Interviewer: What surface does this minibinder cover on its target, a Streptomyces antibiotic biosynthesis monooxygenase?

The target sequence: MSDQRIAPDEAPDNAPDEAPDNAPDNAPDNAPDNAPDNAPDDVSAVAPVPAHEPPYYAVVFTSTRTEDQSGYGETADRLEELVKGVPGFLGMDQARTPGGMAITVGYFRDAEAIEAWRGDVEHRAAQKRGRAEWYESYTLHIAKVERSHGFVRGEGEA

The starting binder: GISNDNYNLSAAFLGYNKDGLLEVVVALVAKDGVTIWYQVDVNYDVDKGDIEILDVESSKPEVTKEQAFKFGYDQYDDVLAVVKETYEEAQ

The two are predicted to dock like this:
């Protein structure tokens, strides 16, 4: 049990078993170090995770970064690939601001999916490296989604 | 990765520490309950072919640190095996 993580993170029913004891459960957010701030002319590939039938879970990882982000982008790309293979992963949204705050929201069907992701060895290693090298601070919140809806301009019109 | 009767084991490398030992994270994930896992942090001495267990963490909050370490040492041979296998595949 544990609800920590999702894009991973945080069991509550005991001492936070990961707290990151000083460590993020969700190692690097999935934005690469060099993600373009100016999207290409074709932005149709960027979309929020669709609304799913509740209940499901949102894991909100919010961080500030150190000055040295060496290796972060490659690790984030790898973790994004791995998390897509987790049964029950519903997708993720990512954003960052100029000047250093980043937010990643991973969506998962249930606590089992969250825990499967928390136990992935490459994810665990990345969390450990992130605490040592990439993050100044972070929080992780695991929230149950009880209602959702979405909108896509032009979709659904026949 | 390798498996034993109850767990699937995999390893990931963090790189060499200042003493020349390879820092490795090993995950043991239960076959019949993916929410049950242990993380075993080890240093691997490539030249000697042995490991030192530095820490063990359980996904289950009721497991004490003493119990987690006992689990890690009970699994020592398989932890070493997956570290060696993963190291050789990476060469």
């Amino acid at each position: 049990m544990s609800d920590q993580r999702i894009a991973p993170d945080e069991a509550p029913d005991n001492a936070p078993d990961e707290a990151p004891d000083n460590a993020p459960d969700n190692a690097p957010d999935n934005a690469p170090d060099n993600a373009p701030d100016n999207a290409p002319d074709d932005v149709s590939a960027v979309a929020p995770v669709p609304a799913h039938e509740p209940p499901y879970y949102a894991v909100v990882f919010t961080s500030t970064r150190t000055e040295d982000q060496s290796g972060y982008g490659e690790t984030a790309d790898r973790l994004e690939e791995l998390v897509k293979g987790v049964p029950g992963f519903l997708g993720m949204d990512q954003a960052r601001t100029p000047g250093g705050m980043a937010i990643t929201v991973g969506y998962f069907r249930d606590a089992e999916a969250i825990e499967a992701w928390r136990g992935d060895v490459e994810h665990r290693a990345a969390q450990k490296r992130g605490r040592a090298e990439w993050y100044e601070s972070y929080t992780l919140h695991i929230a149950k989604v009880e209602r959702s809806h979405g909108f896509v301009r032009g979709e659904g019109e026949a | 990765g390798i498996s034993n009767d109850n767990y699937n084991l995999s390893a990931a490398f963090l790189g060499y520490n200042k003493d020349g030992l390879l820092e490795v994270v090993v995950a043991l994930v239960a076959k019949d309950g993916v929410t049950i896992w242990y993380q075993v942090d080890v240093n691997y001495d490539v030249d000697k072919g042995d490991i030192e267990i530095l820490d063990v963490e359980s996904s289950k909050p009721e497991v004490t640190k003493e119990q987690a370490f006992k689990f890690g040492y009970d699994q020592y041979d398989d932890v070493l095996a997956v570290v060696k296998e993963t190291y050789e595949e990476a060469q």

Designer: A mostly helical patch from Glu112 to Lys128, where Val121 and Ala125 sit among charged side chains. The binder meets it mainly with beta strands. Every structure and outcome here is computed, with nothing measured in a lab.

Interviewer: How does the mutant with Ala27 to Trp and Pro61 to Gln stack up against the starting binder?

Designer: Far behind it in predicted binding, with no reliable pose. Ala27, on the second strand, rests against the target's Val121, where tryptophan may not fit. Pro61 makes no lasting contact, but its share is unknown.

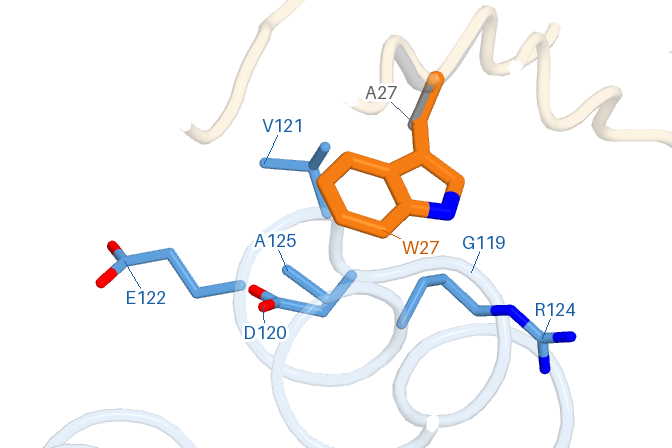
Ala27 to Trp, overlaid on the earlier pose near the target's Val121, with the old side chain gray, the new orange and target residues blue. Only one of the repeated predictions is pictured each time, with dashes for its possible hydrogen bonds; the text goes by what most predictions agree on, which may be fewer bonds.

Interviewer: Does binding shift with Glu57 to Asp?

Designer: Hardly, in the prediction. On the fourth strand, Glu57 pairs with the target's Arg124 but lies near its like-charged Asp17. Aspartate loses that salt bridge and sits near the target's Asp13 instead, so the bridge seems dispensable here.

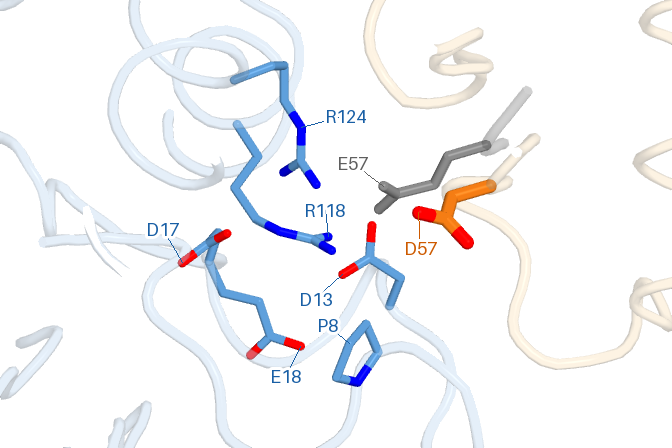
Glu57 to Asp, with the target's Asp13, Asp17 and Arg124.

Interviewer: How does Val34 to Leu with Glu57 to Pro compare with the current lead?

Designer: Its predicted affinity falls far short, and the pose is uncertain. Val34, in a loop, nestles against the target's Glu112 and Ala116. Leucine could crowd that spot, or proline could disrupt the fourth strand.

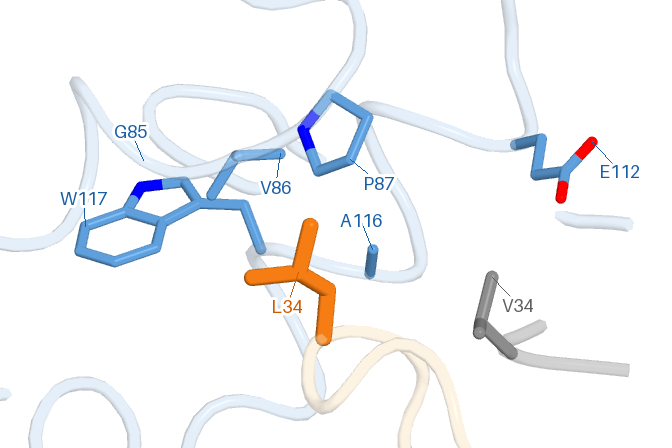
Val34 to Leu, overlaid on the earlier pose near the target's Glu112 and Ala116.

Interviewer: Where does Trp37 to Gln with Glu62 to Asp stand?

Designer: Far behind, by prediction, with no dependable pose. Trp37, on the third strand, hydrogen-bonds to the target's Glu115 and covers Arg118, Gly119 and Arg124. Losing that broad ring is the likelier cause, since the binder's Glu62 has no stable contact.

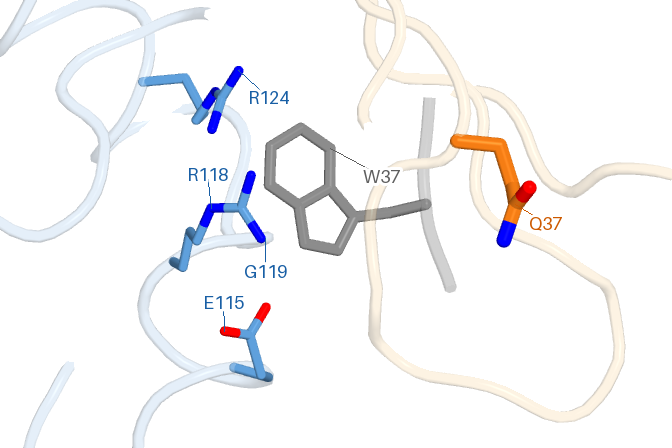
Trp37 to Gln, with the target's Glu115, Arg118, Gly119 and Arg124.

Interviewer: How does binding move with Leu14 to Glu and Pro61 to Lys?

Designer: Sharply downward, in the model. Leu14, on the first strand, lies against the target's Ala125 and Lys128, whereas glutamate only grazes them as the pose moves. Neither residue at position 61 holds a contact, so I suspect the lost nonpolar packing.

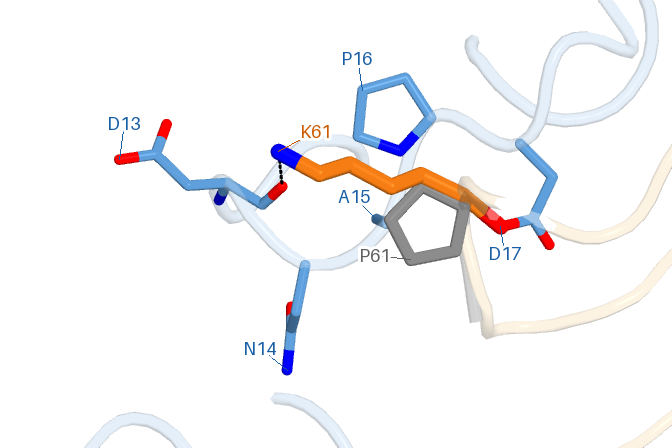
Pro61 to Lys, with the target's Asp13 through Asp17.

Interviewer: How does Ala12 to Glu compare?

Designer: It falls far short in predicted affinity, and no convincing pose emerges. Ala12, on the first strand, tucks against the target's Val121 and Glu122. Glutamate probably brings too much bulk, plus a negative charge beside another.

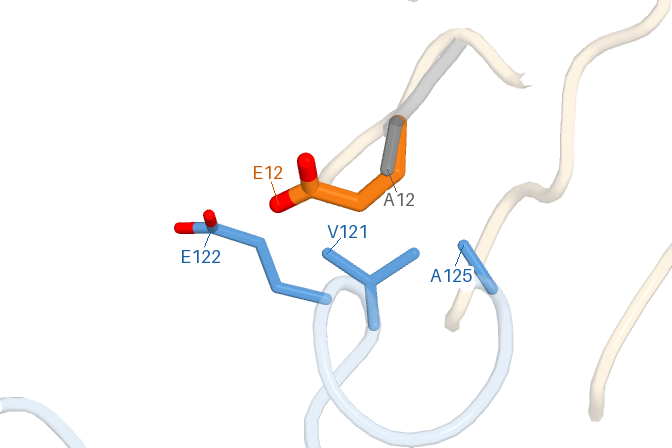
Ala12 to Glu, overlaid on the earlier pose near the target's Val121, Glu122 and Ala125.

Interviewer: How does Gly33 to Asp with Gly49 to Glu stack up?

Designer: Ahead in predicted binding, so this mutant becomes the current lead. Neither position, one in a loop and one on the fourth strand, steadily touches the target before or after. The pose moves, but the contacts don't explain the gain, and neither mutation can be credited alone.

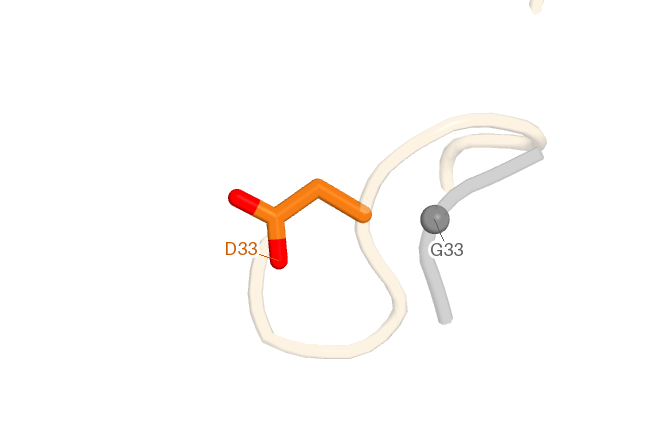
Gly33 to Asp, with no target residue near enough to draw.

Interviewer: Does Ser10 to Asp shift binding?

Designer: Not appreciably, by prediction, so serine stays. Both side chains touch the target's Val121 from the first strand, suggesting that either small polar residue fits.

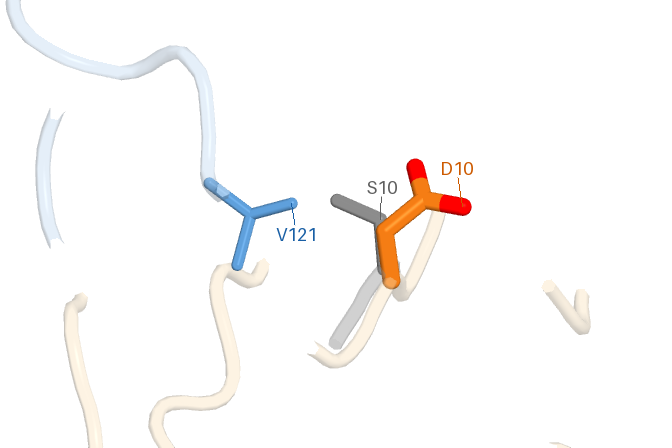
Ser10 to Asp, beside the target's Val121.

Interviewer: How does Val34 to Asn compare with the current lead?

Designer: It falls short in predicted affinity. Valine sits against the target's Glu112 and Ala116, while asparagine merely brushes Glu115 and Ala116. A compact nonpolar side chain seems to seat this loop better.

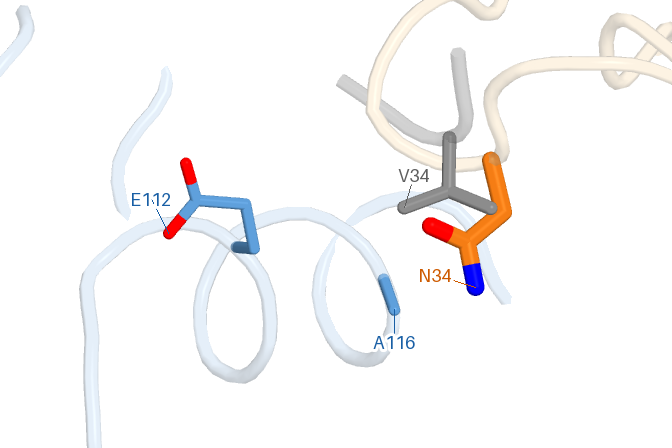
Val34 to Asn, with the target's Glu112 and Ala116.

Interviewer: Where does Gln39 to Tyr with Ser58 to Pro stand?

Designer: Far behind in modelled binding. On the third strand, tyrosine trades glutamine's hydrogen bond with the target's Arg124 for one with the backbone of Arg118, and lies against Gly119 and Arg124. The binder's Val25, Val34 and Trp37 each lose a contact, though Val25 gains another. Proline may distort the fourth strand, but I can't separate the two mutations.

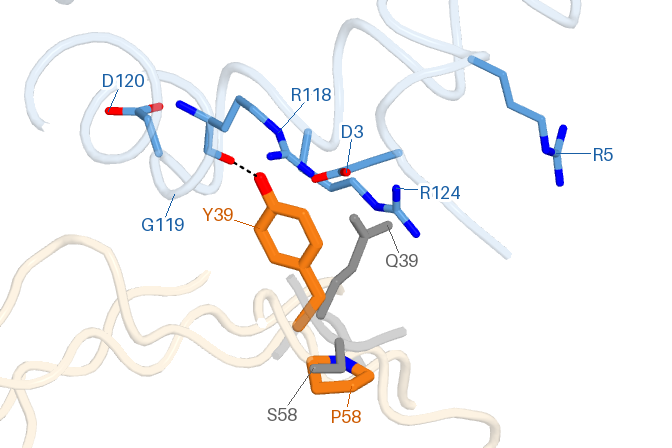
Gln39 to Tyr and Ser58 to Pro, with the target's Arg5, Arg118, Gly119 and Arg124.

Interviewer: How does binding shift with Gln39 to Glu and Ser59 to Tyr?

Designer: Downward, in the prediction. Glutamate forms salt bridges with the target's Arg124 and Lys128, but the binder's Leu14 slips off Lys128, which Val25 now touches. The loop tyrosine, like the serine, only skims the target. Either mutation could be responsible, and added salt bridges evidently guarantee nothing.

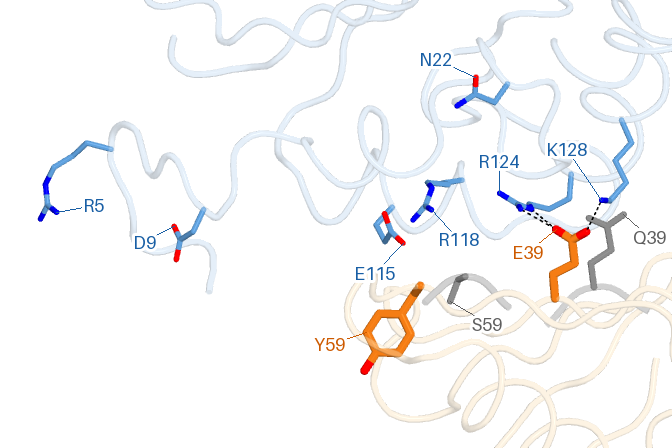
Gln39 to Glu and Ser59 to Tyr, with the target's Glu115, Arg118, Arg124 and Lys128.

Interviewer: How does Gln39 to Phe compare?

Designer: It outperforms the current lead in predicted affinity and replaces it. The hydrogen bond to the target's Arg124 goes, and the ring spreads over Gly119, Asp120 and Arg124. Glycine leaves the backbone exposed, which may suit a flat nonpolar face. The gain comes although the binder's Ser10, Val34 and Trp37 each give up a contact.

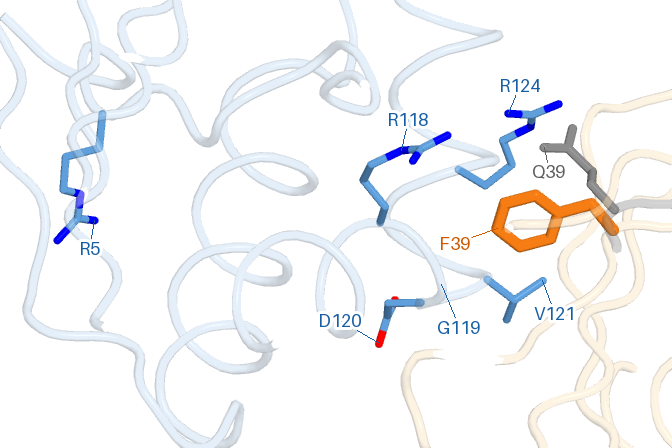
Gln39 to Phe, with the target's Gly119, Asp120 and Arg124.

Interviewer: How does Ala11 to Lys with Phe39 to Tyr stack up?

Designer: Far behind in predicted binding, without a trustworthy pose. Ala11, on the first strand, only grazes the target's Val121. Lysine might disturb that strand, or tyrosine's hydroxyl might fit poorly where phenylalanine lay. Both Tyr39 mutants fare badly, but each carries a second mutation.

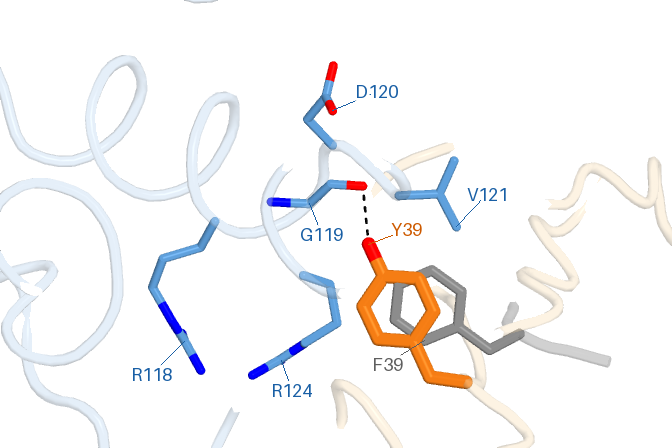
Phe39 to Tyr, with the target's Gly119, Asp120 and Arg124.

Interviewer: Does binding shift with Trp37 to Phe?

Designer: Upward, by prediction, making this the current lead. Phenylalanine gives up the hydrogen bonds to the target's Glu115 but still covers Arg118 and Gly119, and the binder's Val34 regains the target's Glu112. Taken with the glutamine mutant, this suggests that the ring matters more than the hydrogen bonds.

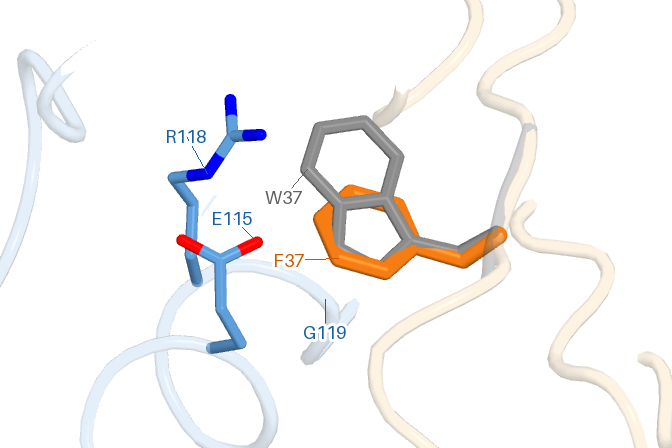
Trp37 to Phe, with the old binder overlaid on the new pose near the target's Glu115, Arg118 and Gly119.

Interviewer: How does Glu57 to Asp compare in this background?

Designer: It matches the current lead closely in predicted affinity, so glutamate stays. This time both acids reach the target's Arg124, and side-chain length seems to matter little.

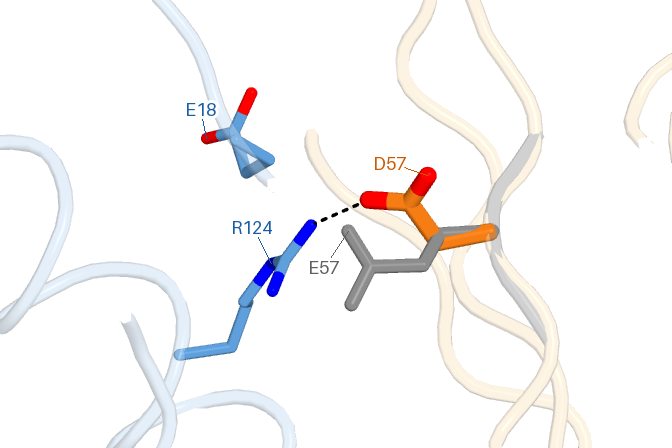
Glu57 to Asp, with the old binder overlaid on the new pose near the target's Glu18 and Arg124.

Interviewer: Which design is best overall?

Designer: The one carrying Gly33 to Asp, Gly49 to Glu, Gln39 to Phe and Trp37 to Phe. Its predicted binding is far better than the starting binder's, and its interface is modelled with confidence.

Its sequence: GISNDNYNLSAAFLGYNKDGLLEVVVALVAKDDVTIFYFVDVNYDVDKEDIEILDVESSKPEVTKEQAFKFGYDQYDDVLAVVKETYEEAQ

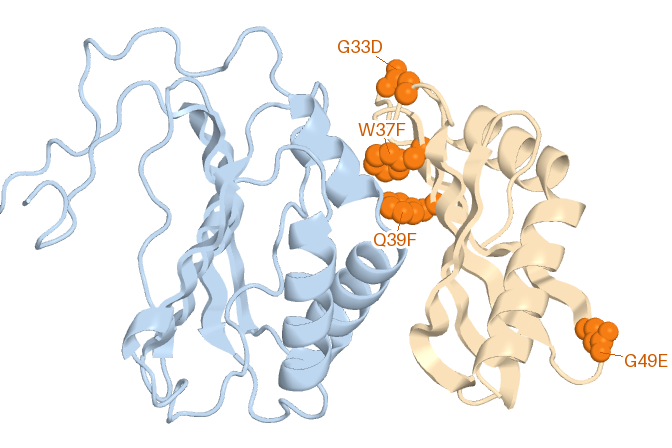
The final complex, with the target pale blue, the binder pale orange and the changed side chains as orange spheres.

Interviewer: What does this target want from a binder?

Designer: The predictions favor nonpolar packing flanked by acids. The binder's Ala12, Val25 and Ala27 meet the target's Val121, and Leu14 covers Ala125 and Lys128. Phenylalanines at binder positions 37 and 39 lie over the target's Gly119 and the nearby arginines, while Val34 and Thr35 hold the Glu112 end. The binder's Asp41 pairs with the target's Lys128, and either acid at position 57 with Arg124.

The predictions disfavor glutamate at binder position 12 and asparagine at 34. Less certainly, because those mutations came in pairs, they argue against bulk at 27, polar replacements at 14 and 37, tyrosine at 39 and proline in the fourth strand.